# Shaping a nanobody for a DUF2969 protein

How does a binder cover greasy patches without stranding the polar groups around them? That is the problem on this DUF2969 domain-containing protein from Secundilactobacillus. The site combines a strand offering backbone hydrogen bonds with a helix where leucine and methionine lie among charged residues.

Target sequence: MSKKNRPIEVNIEEHEDAGVTITDVLVGQTKIGEVRPVEDRFDAKLEGESTMRFKTLDEAVESLLMKYNLHHG

Starting nanobody: QVQLVESGGGLVQAGGSLRLSCAASGFTFSFIIMRWYRQAPGKEREWVAAILSKGSYTYYADSVKGRFTISRDNAKNTVYLQMNSLKPEDTAVYYCNVLEFPGGGRAYDYWGQGTQVTVSA

Co-folded model of the target and the binder:
């Protein structure tokens, strides 16, 4: 039986910027990063780090949570 | 109930190879990020590699880039770590880790029991 750590509370919110839907990723009440659609891809940006590019929104969001958890978990 | 079972560890000479496996059960397939960590005696556990839920994006610690390859077989809920060009510094207990993210709400991570890898000079 595998051991479970304390949960991370994750909220996904959306807002519009000049007609483009931006996805915000929050841990608790702190925004950790955002995802922007750019042409046919998605750019994910974690606070204080370089932008990463993904084929899908879901993978971009996953990457933010994974990288956040790597440094804080 | 969730389970992570590592296998494939052992004793190998420097320059050799091992393939670790981690079978994950009880998880929602599309929500799991799989990772490998390792812990050498007297040291903090350190991250080694990660693979996202669809398998298209992989990440490595600098110390293993070019030598280790993470992959997954989603039909079997299994992740692999191919370890090539092994060095004595790679000696550690290797742990499988799952970060389960169901698309909002609470994300959880889970740890396996570990498998010993020993690399002799």
């Amino acid at each position: 039986m595998s051991k479970k750590n304390r949960p991370i509370e994750v909220n996904i919110e959306e807002h519009e910027d000049a007609g483009v839907t931006i996805t915000d990723v929050l841990v608790g009440q702190t925004k950790i990063g955002e995802v922007r659609p750019v042409e046919d891809r998605f750019d994910a940006k974690l606070e204080g780090e370089s932008t990463m590019r993904f084929k899908t929104l879901d993978e971009a969001v996953e990457s933010l949570l994974m990288k956040y958890n790597l440094h804080h978990g | 109930q969730v389970q992570l079972v590592e296998s494939g560890g052992g004793l190998v000479q420097a320059g050799g190879s091992l393939r670790l496996s981690c079978a994950a059960s009880g998880f929602t397939f599309s929500f799991i990020i799989m990772r490998w960590y390792r812990q050498a005696p007297g040291k903090e556990r350190e991250w080694v590699a990660a693979i996202l839920s669809k398998g298209s994006y992989t990440y490595y610690a600098d110390s293993v880039k070019g030598r280790f390859t993470i992959s997954r077989d989603n039909a079997k809920n299994t992740v692999y770590l191919q370890m090539n060009s092994l060095k004595p510094e790679d000696t550690a207990v290797y742990y499988c880790n799952v970060l389960e993210f169901p698309g909002g709400g609470r994300a959880y991570d889970y740890w396996g029991q570990g498998t010993q890898v020993t690399v002799s000079a």

All structures and binding effects here are computed estimates, and none has been measured. Numbering runs sequentially along each chain rather than following an antibody scheme. Each candidate is built on and compared with the reference, the best design so far.

## I33N + D109F

Q: Binder Ile33 in CDR1 rests on target Glu62 and Met66, while Asp109 in CDR3 hydrogen-bonds to target Asn5. What does I33N + D109F do to predicted affinity?

A: It lowers it sharply, leaving no reliable binding pose. Less nonpolar cover for Met66 or the loss of the aspartate's hydrogen bond could be responsible.

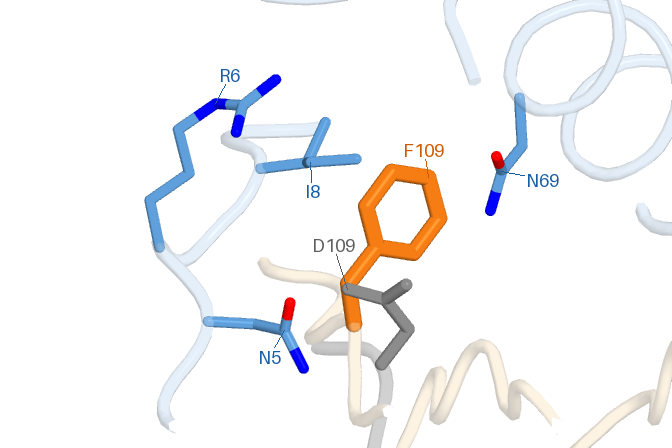
D109F near target Asn5, Ile8 and Asn69, with the old side chain gray, the new one orange and target residues blue. Each close-up shows one of several predicted models, with close polar atoms joined by dashes; the text goes by what most predictions agree on, which may be fewer bonds.

## L99H + G105S

Q: In CDR3, Leu99 contacts target Leu65 and Asn69, and Gly105 pairs with the backbone of target Val10. How is L99H + G105S predicted to bind?

A: Far more weakly than the reference, with no dependable placement. Polar histidine may be a poor neighbor for target Leu65, though the mutations are not separated.

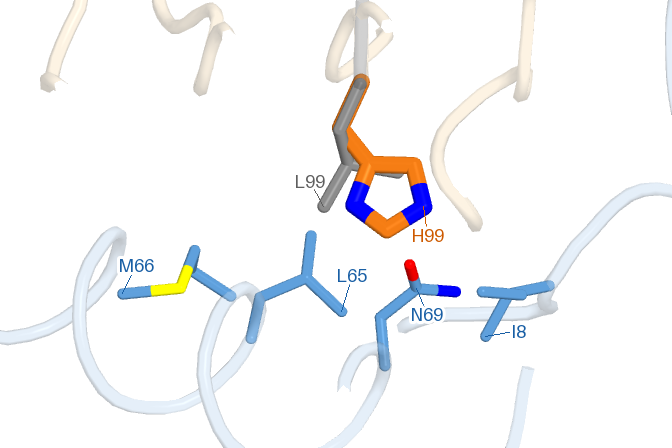
L99H, laid onto the earlier design's pose, beside target Leu65, Met66 and Asn69.

## L52D + Y57S + G104P

Q: In CDR2, Leu52 lies against target Glu62 and Ser63. Tyr57 contacts target Phe54 and Glu59 and hydrogen-bonds to the target's Lys55 backbone. CDR3's Gly104 grazes target Val10. With L52D + Y57S + G104P, would predicted binding suffer?

A: Yes, severely, and the pose becomes uncertain. Aspartate plausibly repels the target's glutamates, serine gives up an aromatic ring, and proline restricts the loop.

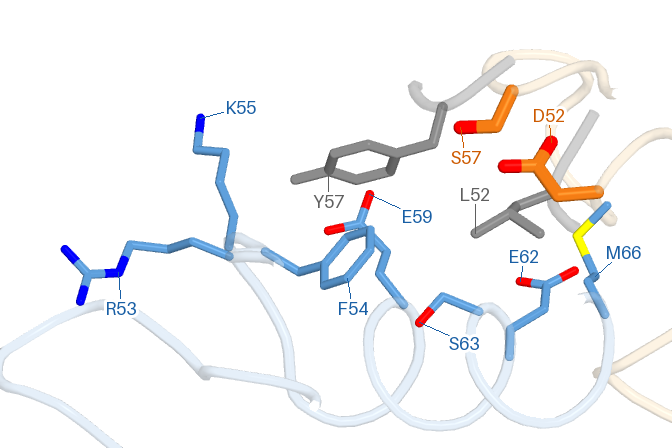
L52D and Y57S among target Phe54, Lys55, Glu59, Glu62 and Ser63.

## F101V + Y110Q

Q: In CDR3, Phe101 touches target Val10, Val61 and Leu65, and Tyr110 touches target Lys4. Does F101V + Y110Q make a weaker predicted binder?

A: Yes, much weaker, with no credible complex. Valine may be too short to fill the hydrophobic patch between strand and helix.

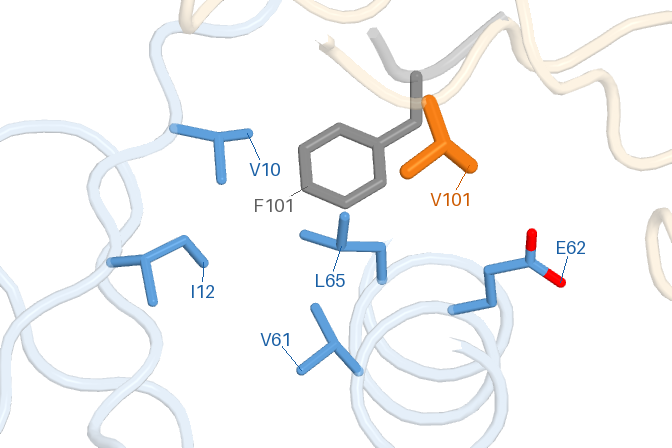
F101V facing target Val10, Val61 and Leu65.

## F101L + Y108I + Y110L

Q: Besides those same Phe101 and Tyr110 contacts, CDR3 lays Tyr108 against target Lys4 and Pro7. What does F101L + Y108I + Y110L do to predicted affinity?

A: It lowers it steeply, and no trustworthy pose emerges. The replacements are all hydrophobic, so the shape and reach of the lost rings may matter more than greasiness alone.

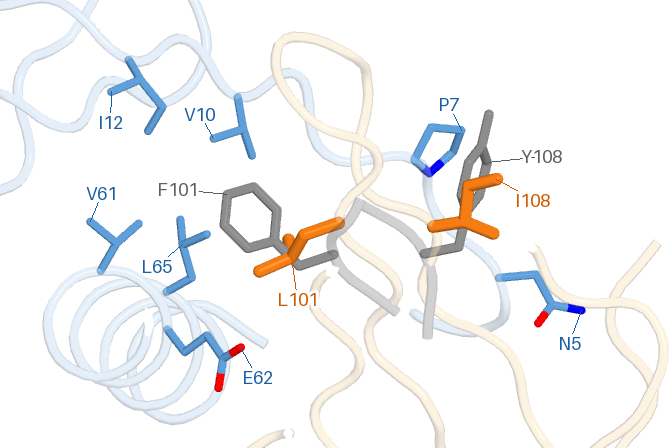
F101L and Y108I near target Pro7, Val10, Val61 and Leu65.

## Y57W + D109Y

Q: Binder Tyr57 hydrogen-bonds to the target's Lys55 backbone, and Asp109 to target Asn5. How is Y57W + D109Y predicted to bind?

A: Much more weakly than the reference, again without a settled pose. Tryptophan stays aromatic but lacks the hydroxyl, and a ring at 109 may be hard to accommodate.

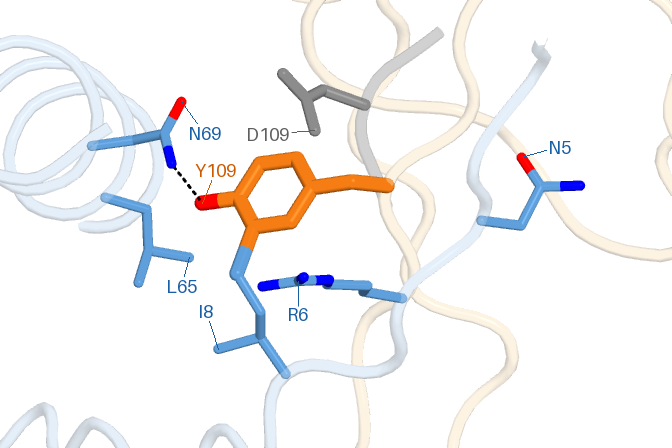
D109Y near target Asn5, Ile8 and Asn69.

## R35K + A107V

Q: CDR1's Arg35 hydrogen-bonds to target Asn69, and CDR3's Ala107 pairs with the backbone of target Ile8. With R35K + A107V, would predicted binding suffer?

A: No, it would improve, and this candidate becomes the reference. Both hydrogen-bonding contacts survive, while Val107 adds packing against target Ile8 and Val10. Valine favors strand conformations and buries more surface, a plausible but unisolated contribution. Framework Gln113 also reaches target Met1.

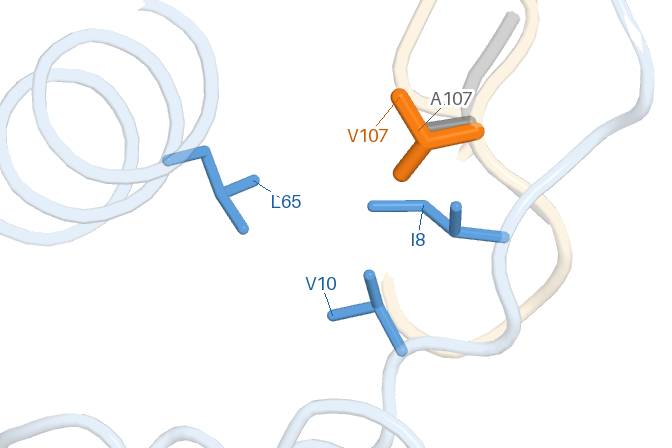
A107V beside target Ile8, Val10 and Leu65.

## K35I + Y59W + D109K

Q: Binder Lys35 hydrogen-bonds to target Asn69, CDR2's Tyr59 rests on target Met66, and Asp109 holds target Asn5. Does K35I + Y59W + D109K make a weaker predicted binder?

A: No, a stronger one, and all these mutations carry forward. Ile35 meets target Leu70, and Trp59 spreads across target Phe54, Ser63, Met66 and Lys67. Lys109 trades target Asn5 for packing on Ile8 and a hydrogen bond to Asn69, which framework Tyr37 now bonds too. Broader cover of the helix probably outweighs binder Phe101 slipping off target Val10 and Ile12.

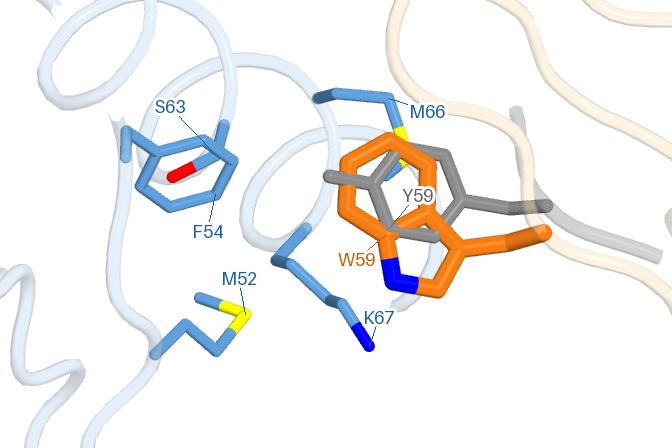
Y59W against target Phe54, Ser63, Met66 and Lys67.

## F31N + L52S + K54R

Q: CDR1's Phe31 touches target Glu62, Leu52 spans target Glu59, Glu62, Ser63 and Met66, and CDR2's Lys54 leans on target Glu59. What does F31N + L52S + K54R do to predicted affinity?

A: It lowers it. Arg54 forms a salt bridge with target Glu59, but Asn31 and Ser52 make no lasting contact, and binder Ser53 loses its backbone hydrogen bond to target Glu62. An exposed ion pair apparently cannot repay the lost packing.

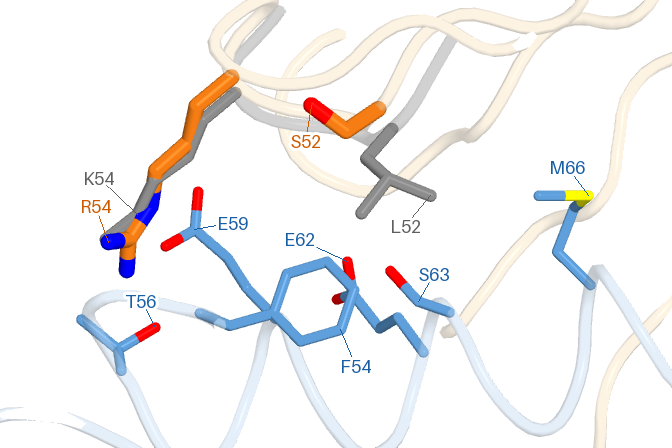
L52S and K54R near target Glu59, Glu62, Ser63 and Met66.

## I33Y + G105L

Q: Binder Ile33 covers target Glu62 and Met66, and Gly105 pairs with target Val10. How is I33Y + G105L predicted to bind?

A: More weakly than the reference. Leu105 keeps the backbone pairing, and Tyr33 adds contact with target Leu65 and a hydrogen bond to Asn69. However, binder Tyr37 and Leu99 lose that asparagine, and Trp59 leaves target Ser63. The larger ring may displace its neighbors.

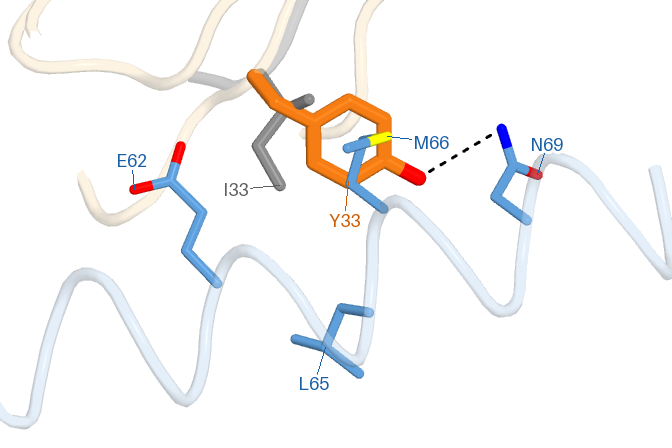
I33Y beside target Glu62, Leu65, Met66 and Asn69.

## G105S + K109S + Y110F

Q: Binder Gly105 pairs with target Val10, Lys109 contacts target Ile8 and Asn69, and Tyr110 now has no regular partner. With G105S + K109S + Y110F, would predicted binding suffer?

A: No, it would hold about steady, so the reference stays. Ser105 keeps the pairing, Ser109 switches to a backbone bond with target Asn5, and Phe110 touches target Lys4. Gains may offset losses. Serine's tolerance at 105 also casts suspicion on histidine in L99H + G105S, although the background differs.

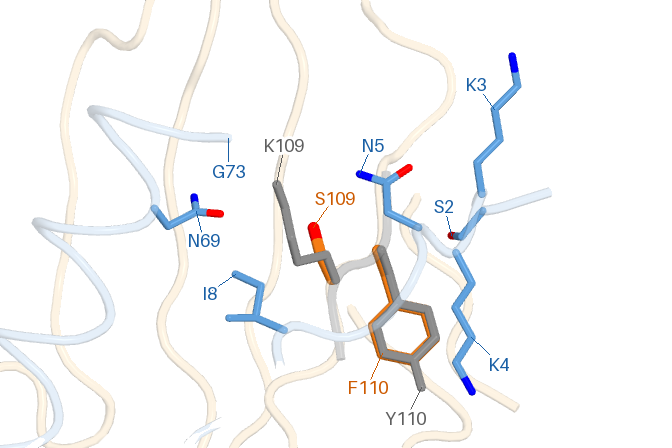
K109S and Y110F near target Lys4, Asn5, Ile8 and Asn69.

## L99I + R106L + Y110P

Q: In CDR3, Leu99 touches target Asn69, Arg106 lies on target Pro7 and salt-bridges Glu9, and Tyr110 remains unengaged. Does L99I + R106L + Y110P make a weaker predicted binder?

A: Yes, far weaker. Ile99 keeps its contact and Pro110 brushes target Asn5, but the strand pairing slips by a residue. Leu106 replaces Val107 opposite target Ile8, and Gly104 replaces Gly105 opposite target Val10. This shift, with the lost salt bridge, likely explains the drop.

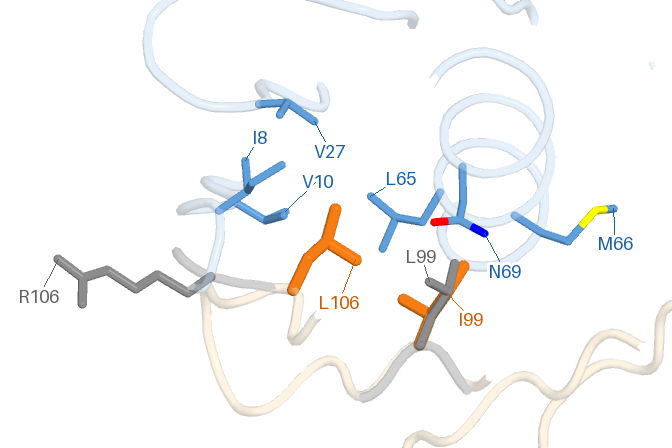
R106L and L99I near target Ile8, Val10 and Asn69, with the old binder laid onto the new pose.

## A50P + Y57F

Q: CDR2's Ala50 touches target Met66, while Tyr57 contacts target Phe54, Glu59 and the Lys55 backbone. What does A50P + Y57F do to predicted affinity?

A: It lowers it greatly. Pro50 still touches target Met66, and Phe57 sits on target Phe54 and Met66, without the hydrogen bond or the Glu59 contact. The missing hydroxyl is a suspect, but proline could also distort the binder's strand.

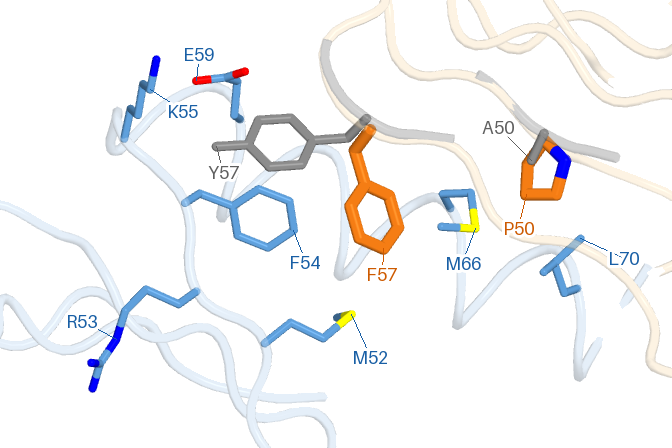
Y57F and A50P near target Phe54, Lys55, Glu59 and Met66.

## I35L + S56E + V107A

Q: Binder Ile35 meets target Leu70, CDR2's Ser56 skims target Glu59, and Val107 contacts target Ile8, Val10 and Leu65. How is I35L + S56E + V107A predicted to bind?

A: About as well as the reference, which is retained. Leu35 adds target Met66, and Glu56 salt-bridges target Lys55, though uncomfortably near Glu59. Ala107 keeps only its backbone bond, and binder Arg106 loses target Glu9. These effects may cancel.

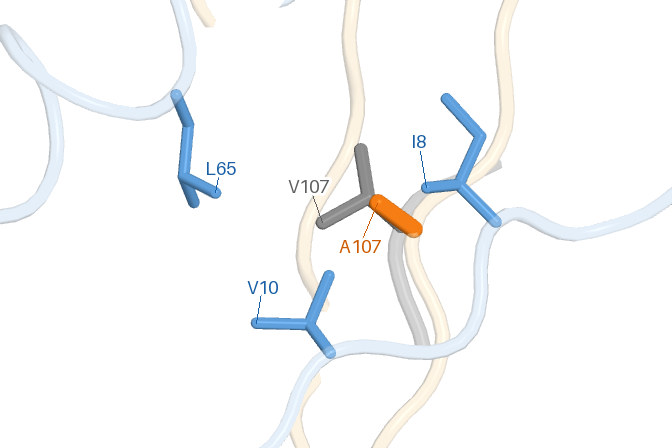
V107A beside target Ile8, Val10 and Leu65.

## Y57S + G105L + Y110N

Q: Binder Tyr57 engages target Phe54, Lys55 and Glu59, Gly105 pairs with target Val10, and Tyr110 is free. With Y57S + G105L + Y110N, would predicted binding suffer?

A: Yes, badly. Ser57 scarcely reaches the tyrosine's partners, Leu105 loses the backbone bond, and Asn110 finds no partner. Both CDR2 and CDR3 seem to loosen. Leucine kept that bond in I33Y + G105L, so it need not break the pairing by itself.

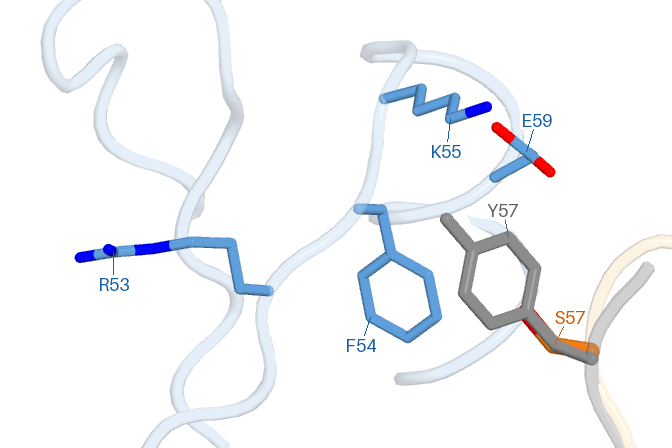
Y57S near target Phe54, Lys55 and Glu59.

## S56E + N97F + R106Y

Q: Binder Ser56 skims target Glu59. In CDR3, Asn97 hydrogen-bonds to target Asn69, and Arg106 contacts target Pro7 and Glu9. Does S56E + N97F + R106Y make a weaker predicted binder?

A: No, a stronger one, which becomes the reference. Glu56 again salt-bridges target Lys55 near Glu59. Phe97 presses on target Asn69, which loses its bond to binder Lys109, and Tyr106 covers target Pro7 and Glu9. The added aromatic surface may outweigh the lost polar bonds, though no single mutation can be credited.

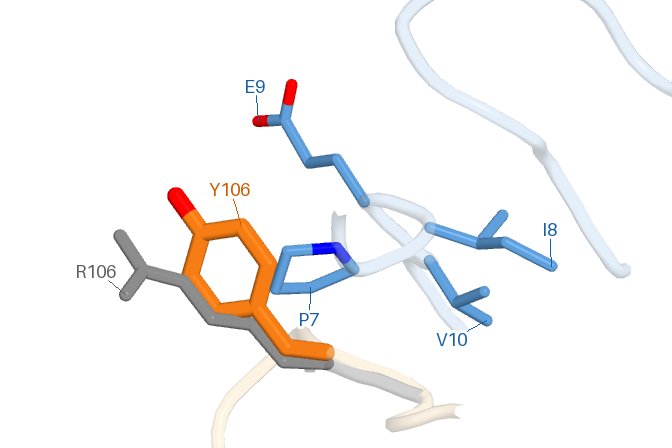
R106Y beside target Pro7 and Glu9.

## S53N + Y57H + L99F

Q: CDR2's Ser53 bonds to target Glu62 through backbone and side chain, Tyr57 engages target Phe54, Lys55 and Glu59, and Leu99 touches target Asn69. What does S53N + Y57H + L99F do to predicted affinity?

A: It lowers it drastically. Asn53 keeps only the backbone bond, and His57 only target Phe54. Phe99 gains target Leu65 while binder Val107 loses target Ile8 and Leu65. Lost hydrogen bonds and a nudged CDR3 may both contribute.

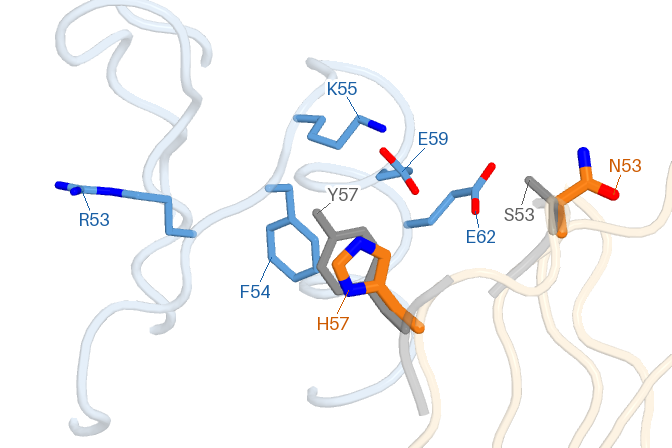
Y57H and S53N near target Phe54, Lys55, Glu59 and Glu62.

## I35L + L52V + Y57K

Q: Binder Ile35 meets target Leu70, Leu52 spans target Glu59, Glu62 and Ser63, and Tyr57 holds target Phe54, Lys55 and Glu59. How is I35L + L52V + Y57K predicted to bind?

A: More weakly than the reference. Leu35 moves to target Met66, Val52 loses target Ser63, and Lys57 lies on target Met52 and Phe54. The hydrogen bond and salt bridge to target Lys55 both disappear. New bonds from the CDR2 backbone to target Glu59 apparently do not compensate.

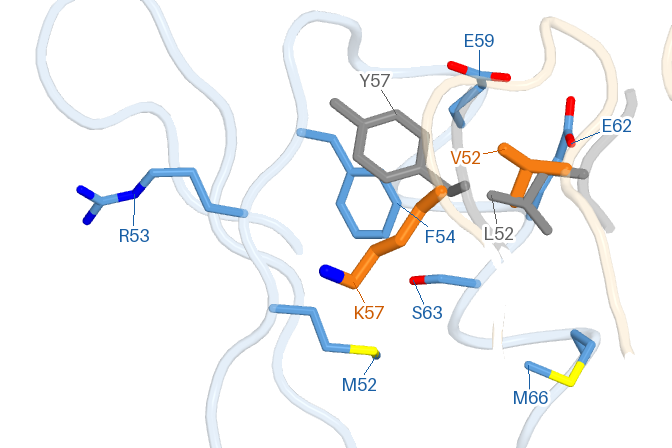
L52V and Y57K near target Met52, Phe54, Glu59, Glu62 and Ser63.

## What this target wants

The best design is the S56E + N97F + R106Y candidate, which also carries R35I + Y59W + A107V + D109K relative to the start. It is predicted to bind far better than the starting nanobody, with a confidently modelled interface.

Final sequence: QVQLVESGGGLVQAGGSLRLSCAASGFTFSFIIMIWYRQAPGKEREWVAAILSKGEYTWYADSVKGRFTISRDNAKNTVYLQMNSLKPEDTAVYYCFVLEFPGGGYVYKYWGQGTQVTVSA

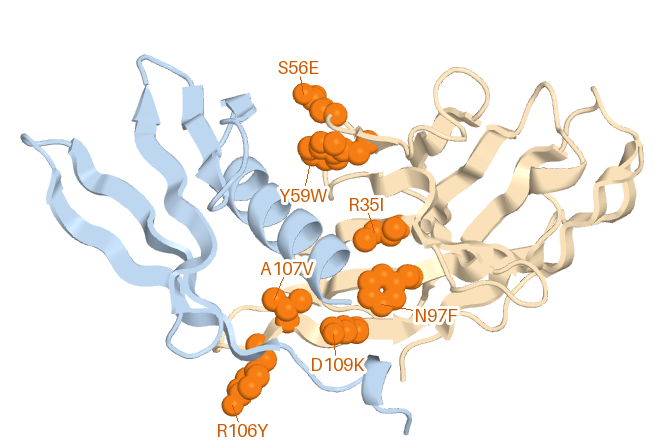
The whole final complex, with the target pale blue, the binder pale orange and side chains differing from the start as orange spheres.

Because mutations always come in groups, these preferences are inferences. Along the target's strand, the predictions favor binder positions 105 and 107 pairing with Val10 and Ile8. Glycine or serine suits 105, valine adds packing at 107, and tyrosine at 106 covers target Pro7 and Glu9. Binder Phe101 and Tyr108 supply flanking rings.

Over the helix, they favor hydrophobic cover: Ile33 and Trp59 on target Met66, Ile35 on target Leu70, Leu52 by target Glu62, and Phe97 and Leu99 by target Asn69. Binder Ser53 and Tyr57 add well-placed hydroxyls, and every candidate that replaces Tyr57 fares worse.

The predictions disfavor shrinking binder Leu52 or Phe101, replacing Ile33 or Leu99, shifting the strand pairing, and sacrificing packing for a salt bridge. Position 109 accepts lysine or serine, whereas aromatic residues there appear only in candidates predicted to bind far more weakly.